# Antibody Fv designs against an actinomycete ASCH domain-containing protein

The target was an ASCH domain-containing protein from Actinomycetes.

Target sequence: MKALTIRQPWADAIAHQTKRLENRTWKTNYRGLVLIHAAAAPDRTAIVYGPRPDTRSAVIATARISDCHYSDDGRCCGPWGDENVYHWTLTDVSTLPEPVPCKGRLGLWTPAADIVTAVLEQEREAVR

Starting Fv, numbered sequentially along each chain: VH: EVQLQQSGAELVRPGASVKLSCTASGFTITSYEIHWVKQRPEQGLEWIGRITLKEGDIRYAPKFQDKATITADTSSNTAYLQLSSLTSEDTAVYYCTRKLPLSTVGLPYWGQGTTLTVSS VL: DIQMTQTTSSLSASLGDRVTISCRASQDIDNDLNWYQQKPDGTVKLLIYYTFILESGVPSRFSGSGSGTDYSLTISNLEQEDIATYFCQQNWGEPYTFGGGTKLEIK

The two are predicted to dock like this:
């Protein structure tokens, strides 16, 4: 299991909207479970319609990295893709009932066991 | 409380078909996946497939692709496993299980099992 | 398909013992491994998910460990109610697959 730190509002776009890819200048061979972590610092250049997301420094969702491909024109994966970057496609997105606070790290990082436990126990209990 | 109640034991002849049922109580199947698992004494546990009702998605293990048909009836809160062209290899206990879609928790809730005997 | 192997098909131990049941996957499954207990009456329950997380209501004498391809279930202070067959299951990808089971008996 890995985690990926993403600046708001893009972390919330994955967790609460239709964003199903992450734009990166670097590729990955990792496929599998990824924790969606909202960064401490937001993307201050983003235009936000409606209430601005305020969850930071926390895991807010789980997903799977299912593919990684380069996109010249940014249009292969719908409206969320940037041009001239790698698109990391995300499937099985599931939003946590409660954010799990923790500090982020660069790249794909390995979450500590206590973070993994807190996240997965919420998935077990969210049925109730 | 969450419960999966399975249909009673079946005794059937080779070449026939059978339809096993799994009725949910304490939850609505439309928000979950219903999985089916086969158990023979020498073979252990085998995953047959699942139905994800929210999306209408059905998935089978390759071994069961031409043997099993998984369906559901949301009005009766019931999932079904149909087995066709029965042989002695289909003699087993069949379990239904419930899983939350996209969850990594595995198969937390199991029915009591249905014994199927295929005999001439 | 991912093959799951439990090389020990049966195990005999005394009350109060510590026992370890092994499970091996044919490829890296990224800790996405579950353990199930099947009682002699056929009742199946989830014990441990994601290698090490105990299901609610499971006694703390059960624990899980491992990574990559090699996993284990440990039962400390063995009790009479632990007479059962124990199955591992990979949850990394469909089709989900189970180990052959390890039957635990008390001497």
């Amino acid at each position: 299991m890995k985690a990926l730190t993403i600046r708001q509002p893009w972390a919330d776009a994955i967790a609460h909207q239709t964003k199903r890819l992450e734009n990166r200048t670097w590729k990955t061979n990792y496929r599998g479970l990824v924790l969606i972590h909202a960064a401490a610092a937001p993307d201050r250049t983003a235009i936000v319609y409606g209430p601005r997301p305020d969850t930071r420094s926390a895991v807010i969702a789980t997903a799977r990295i299912s593919d990684c491909h380069y996109s010249d024109d940014g249009r292969c994966c719908g409206p969320w893709g940037d041009e001239n970057v790698y698109h990391w496609t995300l499937t099985d997105v599931s939003t946590l009932p409660e954010p799990v606070p923790c500090k982020g790290r660069l790249g794909l990082w390995t979450p500590a066991a206590d973070i993994v436990t807190a996240v997965l126990e919420q998935e077990r209990e969210a049925v109730r | 409380e969450v419960q999966l109640q399975q249909s009673g034991a079946e005794l059937v002849r080779p070449g026939a078909s059978v339809k096993l049922s799994c009725t949910a109580s304490g939850f609505t199947i439309t928000s979950y996946e219903i999985h089916w698992v086969k158990q023979r004494p020498e073979q252990g546990l085998e995953w047959i497939g699942r139905i994800t009702l929210k999306e209408g998605d059905i998935r089978y293990a390759p071994k069961f692709q031409d043997k099993a048909t998984i369906t559901a009836d949301t009005s009766s809160n019931t999932a079904y496993l149909q087995l066709s062209s029965l042989t002695s290899e289909d003699t087993a206990v069949y379990y239904c299980t419930r899983k939350l879609p996209l969850s990594t928790v595995g198969l937390p809730y199991w029915g009591q099992g249905t014994t199927l005997t295929v005999s001439s | 398909d991912i093959q799951m192997t439990q090389t020990t098909s049966s195990l005999s131990a005394s009350l109060g013992d510590r026992v370890t049941i092994s499970c091996r996957a044919s490829q890296d499954i990224d800790n996405d491994l579950n353990w199930y207990q099947q009682k002699p009456d056929g009742t199946v329950k989830l014990l441990i998910y994601y290698t090490f997380i105990l299901e609610s209501g499971v006694p703390s004498r059960f624990s899980g460990s491992g990574s990559g391809t090699d996993y284990s279930l440990t039962i400390s202070n063995l009790e009479q109610e632990d007479i059962a067959t124990y199955f591992c299951q990979q949850n990394w990808g469909e089709p989900y697959t189970f180990g052959g089971g390890t039957k635990l008996e008390i001497k």

All structures and binding changes came from computational modelling of the interface, and none was measured.

## 1. Heavy-chain T104I

Heavy-chain Thr104, in CDR-H3, packed against target Leu33 and hydrogen-bonded to target Glu123, partly through the backbone. Its replacement with isoleucine was predicted to weaken binding, and the starting Fv remained the parent sequence. No reliable pose emerged. Isoleucine keeps threonine's branching but is larger and lacks the hydroxyl, and either difference may have mattered.

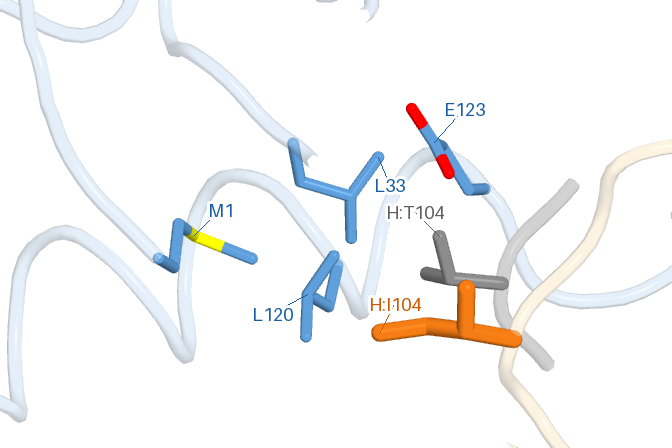
Heavy-chain T104I with target Met1, Leu33, Leu120 and Glu123 (old side chain gray, new one orange, target residues blue). Only one of the repeated predictions is pictured each time, with dashes for its possible hydrogen bonds; the text follows the consensus of the predictions, so the two can differ.

## 2. Heavy-chain S31D

Heavy-chain Ser31, in CDR-H1, had no consistent contact with the target. The aspartate design was a better predicted binder and became the parent sequence. Asp31 formed no lasting contact either, so direct interactions did not explain the result, although the added negative charge may have acted at a distance.

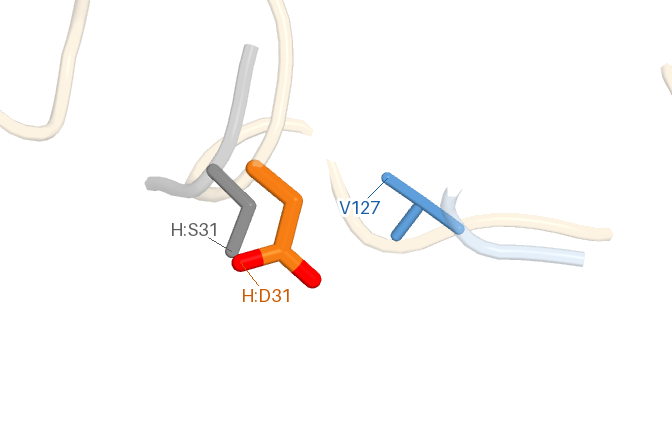
Heavy-chain S31D with target Val127.

## 3. Heavy-chain Y109D + light-chain D30W

Heavy-chain Tyr109, in CDR-H3, lay against target Arg124 and hydrogen-bonded to it. Light-chain Asp30, in CDR-L1, hydrogen-bonded to target Tyr30 and the Met1 backbone. Together the changes were predicted to diminish binding sharply and were not kept. The complex could not be modelled with confidence. Tryptophan cannot accept hydrogen bonds as aspartate does, but this design did not separate that effect from the removal of the tyrosine.

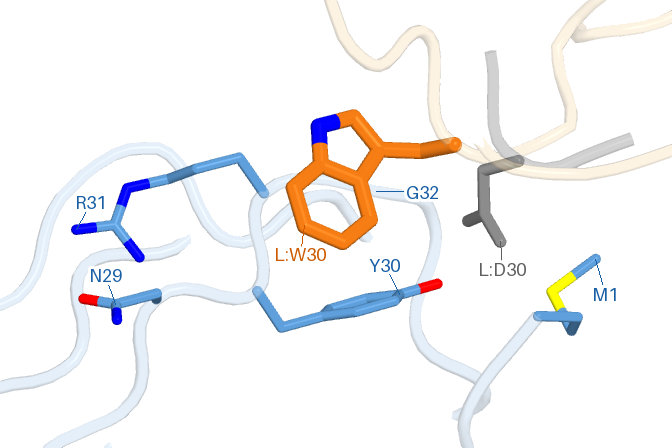
Light-chain D30W with target Met1, Asn29, Tyr30, Arg31 and Gly32.

## 4. Heavy-chain Y32R + light-chain Y50W

Heavy-chain Tyr32, in CDR-H1, rested on target Val127 and hydrogen-bonded to its backbone. Light-chain Tyr50, in CDR-L2, covered target Met1, Val116 and Leu120 and hydrogen-bonded to the Met1 backbone. This design was a much poorer predicted binder and was dropped. Its pose was uncertain. Arginine may have suited a nonpolar partner badly, or tryptophan may have been too bulky to reproduce the tyrosine's fit.

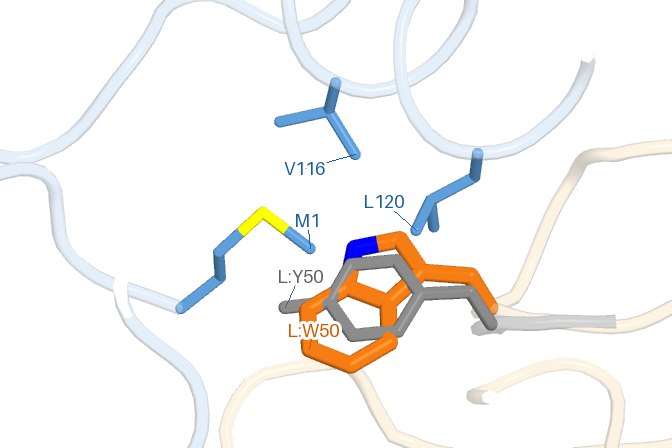
Light-chain Y50W with target Met1, Val116 and Leu120.

## 5. Heavy-chain T52D

Heavy-chain Thr52, in CDR-H2, did not engage the target. Aspartate left predicted binding essentially unchanged, and the parent sequence was retained. Asp52 also stayed clear of the target, which probably explained the tolerance. Elsewhere, light-chain Phe52 lost contact with target Val116 at no evident cost.

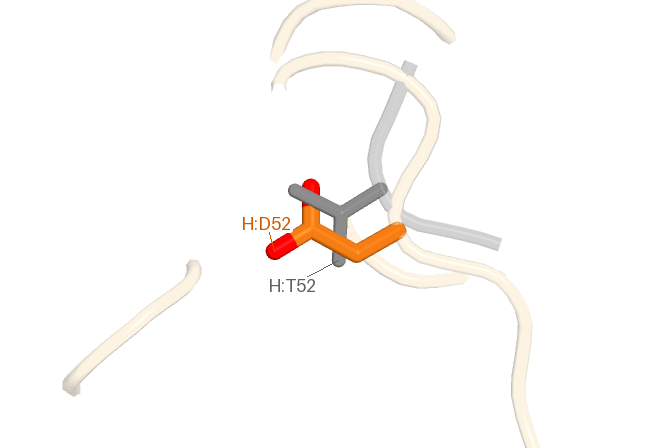
Heavy-chain T52D, with no target residue close enough to draw.

## 6. Heavy-chain Y109D + light-chain W92T

Heavy-chain Tyr109 packed against and hydrogen-bonded to target Arg124, while light-chain Trp92, in CDR-L3, only grazed target Arg31 and Arg64. The pair was predicted to boost binding, and both changes entered the parent sequence.

Neither new residue held a contact, but the pose shifted. Heavy-chain Leu100 gained packing on target Arg124, and heavy-chain Leu102 moved from target Asp92 to Glu123 and Val127. Heavy-chain Thr104 lost its backbone hydrogen bond to target Glu123, while a close approach between two positive residues, heavy-chain Arg98 and target Arg124, disappeared. Better seating of CDR-H3 and less repulsion were plausible reasons, though neither change could be credited alone. Since Y109D was tolerated here, light-chain D30W became the likelier cause of the outcome in design 3.

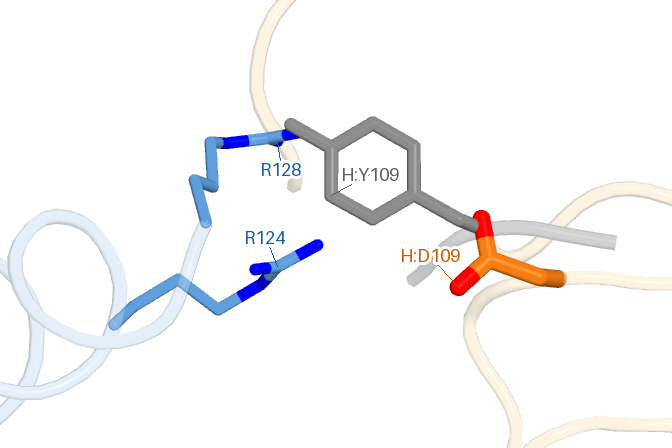
Heavy-chain Y109D with target Arg124 and Arg128.

## 7. Heavy-chain L102I + light-chain I53V

Heavy-chain Leu102, in CDR-H3, lay against target Glu123 and Val127. Light-chain Ile53, in CDR-L2, touched Thr117, Leu120 and Glu121 on a target helix. These two conservative changes were predicted to strengthen binding and gave the new parent sequence. Ile102 kept the same partners, while the shorter Val53 retained Thr117 and Leu120 but no longer reached Glu121. Withdrawing a nonpolar group from that acidic residue may have helped, as may isoleucine's different branching.

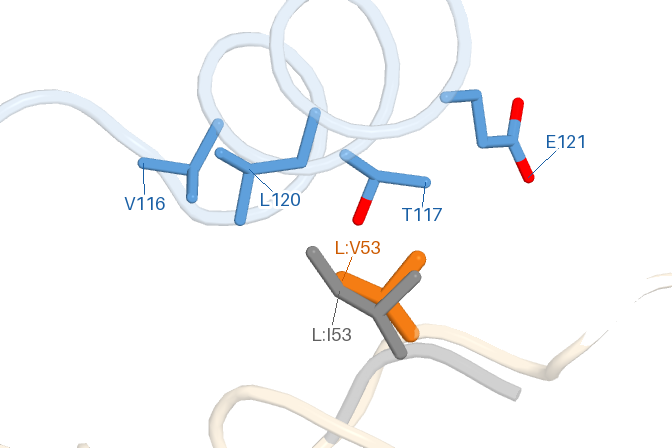
Light-chain I53V with target Val116, Thr117, Leu120 and Glu121.

## 8. Heavy-chain I102L + D109Y

Heavy-chain Ile102 packed on target Glu123 and Val127, and heavy-chain Asp109 had no regular partner. Restoring both starting residues produced a poorer predicted binder, which was set aside. Tyr109 regained its hydrogen bond to target Arg124, but Leu102 returned to target Asp92. The recovered bond apparently did not make up for the displaced CDR-H3 packing.

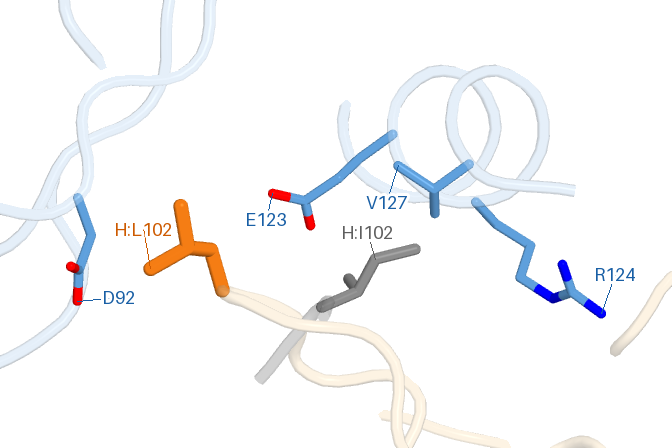
Heavy-chain I102L with target Asp92, Glu123, Arg124 and Val127.

## 9. Heavy-chain T52D + T104I

Heavy-chain Thr52 was away from the interface, and heavy-chain Thr104 now rested on target Leu120. The combination was predicted to diminish binding and was not adopted. Asp52 made no contact, while Ile104 touched both target Leu33 and Leu120. Given designs 1 and 5, isoleucine was the likelier cause despite its extra packing. Thr104 no longer bonded to target Glu123 in this parent sequence, so losing that bond could not be a general explanation.

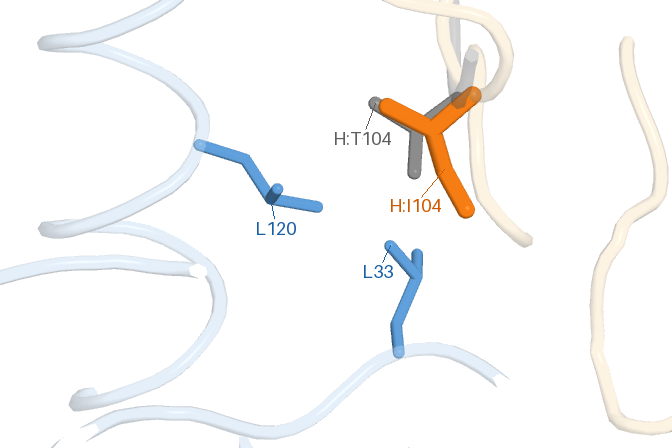
Heavy-chain T104I with target Leu33 and Leu120.

## 10. Heavy-chain S103N + light-chain E55D

Heavy-chain Ser103, in CDR-H3, brushed Leu33 and Arg64 on the target's strands. Light-chain Glu55, in CDR-L2, formed a salt bridge with target Arg124. Lengthening the first and shortening the second was predicted to weaken binding, so neither change was kept. Asn103 skimmed target Arg64 and Asp92, Asp55 preserved the salt bridge, and light-chain Tyr49 gained contact with target Leu120. The contacts offered no clear explanation.

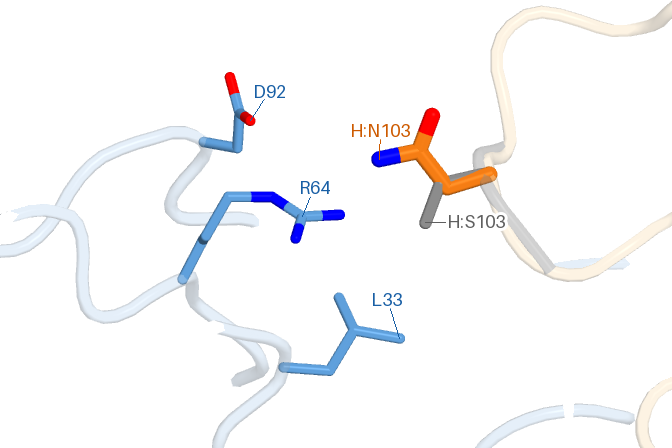
Heavy-chain S103N with target Leu33, Arg64 and Asp92.

## 11. Heavy-chain T104I + light-chain V53I

Heavy-chain Thr104 and light-chain Val53 both packed on target Leu120, with Val53 also touching Thr117. Placing isoleucine at both positions gave a far poorer predicted binder, and the parent sequence stood. Ile104 stayed on Leu120, Ile53 again reached target Glu121, and heavy-chain Arg98 lost its hydrogen bond to the target Arg128 backbone. The predicted loss exceeded that in design 9, suggesting that extra bulk at light-chain position 53 added its own cost.

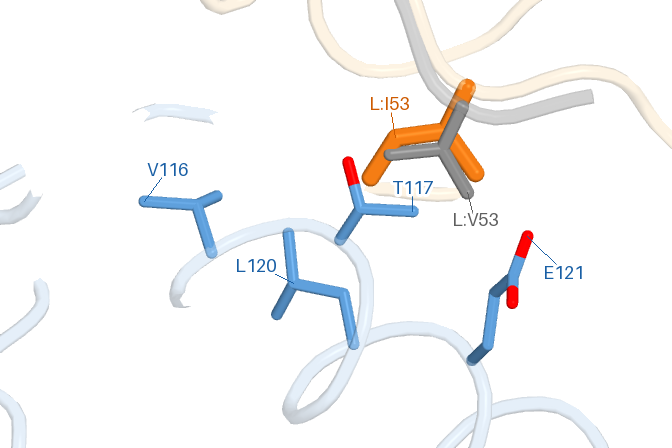
Light-chain V53I with target Val116, Thr117, Leu120 and Glu121.

## 12. Heavy-chain P101A + I102L

In CDR-H3, heavy-chain Pro101 made glancing contact with target Val127, and heavy-chain Ile102 packed on target Glu123 and Val127. The changes were predicted to diminish binding and were discarded. Ala101 had no stable contact, and Leu102 kept only Glu123. Heavy-chain Thr104 picked up target Leu33, but heavy-chain Arg98 lost its bond to the target Arg128 backbone. A more flexible loop without proline, or a poorer fit of leucine, could have loosened the hold on the target's C-terminus.

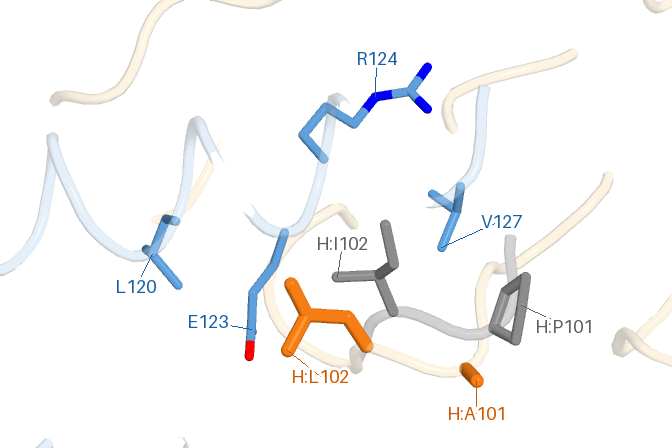
Heavy-chain P101A + I102L with target Leu120, Glu123, Arg124 and Val127.

## 13. Heavy-chain S103N + T104I

Heavy-chain Ser103 lightly touched target Leu33 and Arg64, and heavy-chain Thr104 sat on target Leu120. Enlarging both yielded a poorer predicted binder that was not carried forward. Asn103 only grazed Arg64, while Ile104 packed on Leu33 and Leu120. Added nonpolar contact again brought no predicted benefit, perhaps because this part of the loop needed small polar residues.

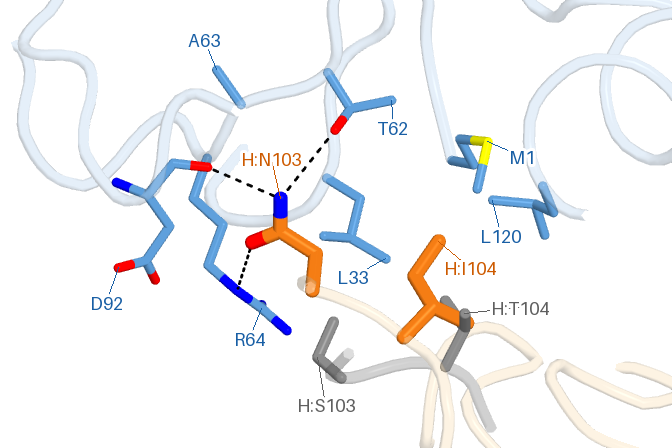
Heavy-chain S103N + T104I with target Met1, Leu33, Thr62, Ala63, Arg64, Asp92 and Leu120.

## 14. Heavy-chain T52D + S103N

Heavy-chain Thr52 lacked a target partner, and heavy-chain Ser103 sat at the edge of target Leu33 and Arg64. This pair was predicted to weaken binding, leaving the parent sequence in place. Asp52 remained out of contact, and Asn103 packed on Leu33. Because T52D had been neutral in an earlier background, asparagine was the more probable cause, consistent with designs 10 and 13.

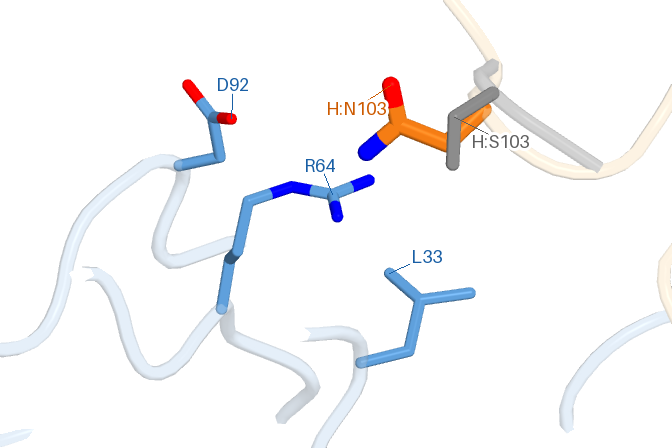
Heavy-chain S103N with target Leu33, Arg64 and Asp92.

## 15. Heavy-chain I102M + light-chain V53K

Heavy-chain Ile102 contacted target Glu123 and Val127, and light-chain Val53 contacted target Thr117 and Leu120. The design was predicted to diminish binding greatly and was not retained. No dependable pose was found. Both changes exchanged a compact, branched side chain for a long, flexible one, and lysine also brought a charge to a largely nonpolar patch. Either could have disrupted the fit.

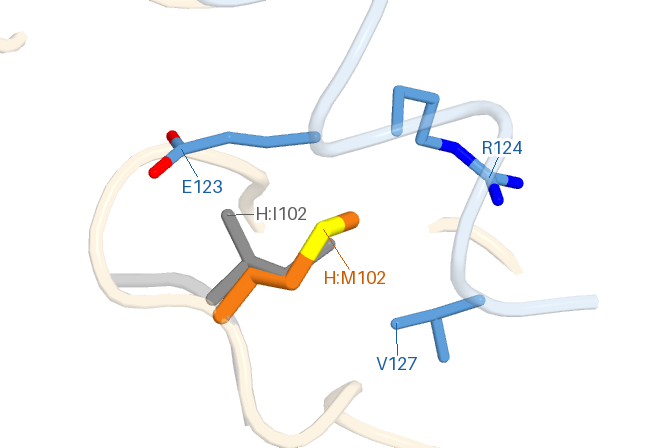
Heavy-chain I102M, superimposed on the earlier design's pose, with target Glu123, Arg124 and Val127.

## 16. Light-chain Y49S + Y50F

Light-chain Tyr49, a framework residue, lay against target Arg124. Light-chain Tyr50 packed on target Met1, Val116 and Leu120 and hydrogen-bonded to the Met1 backbone. Changing both gave a much poorer predicted binder, which was dropped. The binding mode was left unresolved. Serine removed the ring beside Arg124 and phenylalanine removed the hydroxyl that probably bonded to Met1, but their effects were not separated.

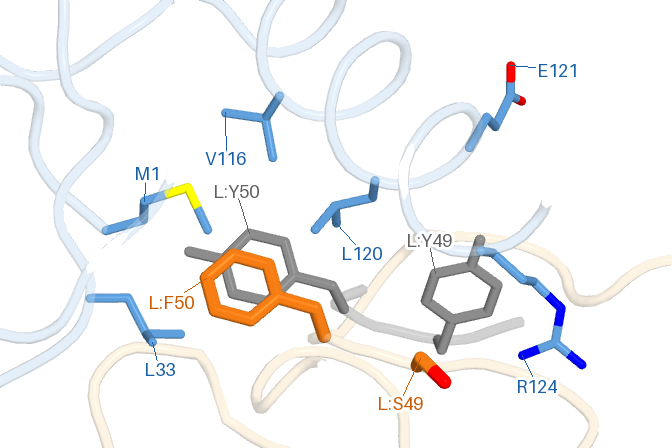
Light-chain Y49S + Y50F with target Met1, Leu33, Val116, Leu120, Glu121 and Arg124.

## 17. Heavy-chain R98G + light-chain V53A

Heavy-chain Arg98, at the base of CDR-H3, hydrogen-bonded to the target Arg128 backbone, and light-chain Val53 packed on target Thr117 and Leu120. Truncating both was predicted to weaken binding substantially, and the parent sequence was kept.

Gly98 had no contact, Ala53 scarcely reached Leu120, and the pose moved. Heavy-chain Leu100 and Val105 left target Arg124, light-chain Phe52 left target Ala113, and heavy-chain Glu33 approached the like-charged target Asp92. New hydrogen bonds, from heavy-chain Ser103 to target Thr62 and between the backbones of light-chain Asp30 and target Met1, apparently did not offset the lost packing.

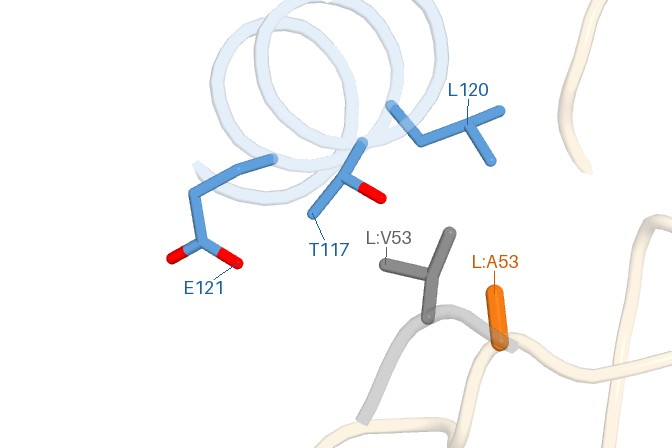
Light-chain V53A with target Thr117, Leu120 and Glu121.

## Best design and target preferences

Design 7 was the best overall, a far better predicted binder than the starting Fv, with a confidently modelled interface. It carried heavy-chain S31D + L102I + Y109D and light-chain I53V + W92T.

Final sequence: VH: EVQLQQSGAELVRPGASVKLSCTASGFTITDYEIHWVKQRPEQGLEWIGRITLKEGDIRYAPKFQDKATITADTSSNTAYLQLSSLTSEDTAVYYCTRKLPISTVGLPDWGQGTTLTVSS VL: DIQMTQTTSSLSASLGDRVTISCRASQDIDNDLNWYQQKPDGTVKLLIYYTFVLESGVPSRFSGSGSGTDYSLTISNLEQEDIATYFCQQNTGEPYTFGGGTKLEIK

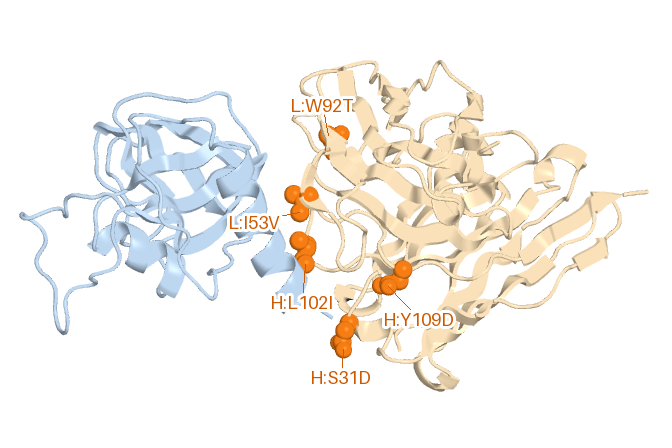
The whole final complex, with the target pale blue, the binder pale orange and side chains that differ from the start as orange spheres.

The predictions favored a binder that covered the target helix from Ala113 to Arg124 and held both chain termini, although most preferences were inferred from paired changes. On the light chain, aromatic Tyr50 and Phe52 and compact Val53 covered target Ala113, Val116, Thr117 and Leu120, while Asp30 and Tyr50 hydrogen-bonded to the target Met1 backbone. Target Arg124 took a salt bridge from light-chain Glu55 and packing from light-chain Tyr49 and heavy-chain Leu100 and Val105.

On the heavy chain, the predictions favored branched, nonpolar Ile102 against target Glu123 and Val127, small polar residues at 103 and 104, and Arg98 reaching the target Arg128 backbone. Aspartates at heavy-chain 31 and 109 and threonine at light-chain 92 accompanied predicted gains without steady contacts of their own.

The predictions argued against isoleucine at heavy-chain 104, asparagine at heavy-chain 103, and residues larger or smaller than valine at light-chain 53. Designs that replaced light-chain Asp30, Tyr49 or Tyr50, or heavy-chain Tyr32 or Arg98, all showed large predicted losses, so these residues were best left intact.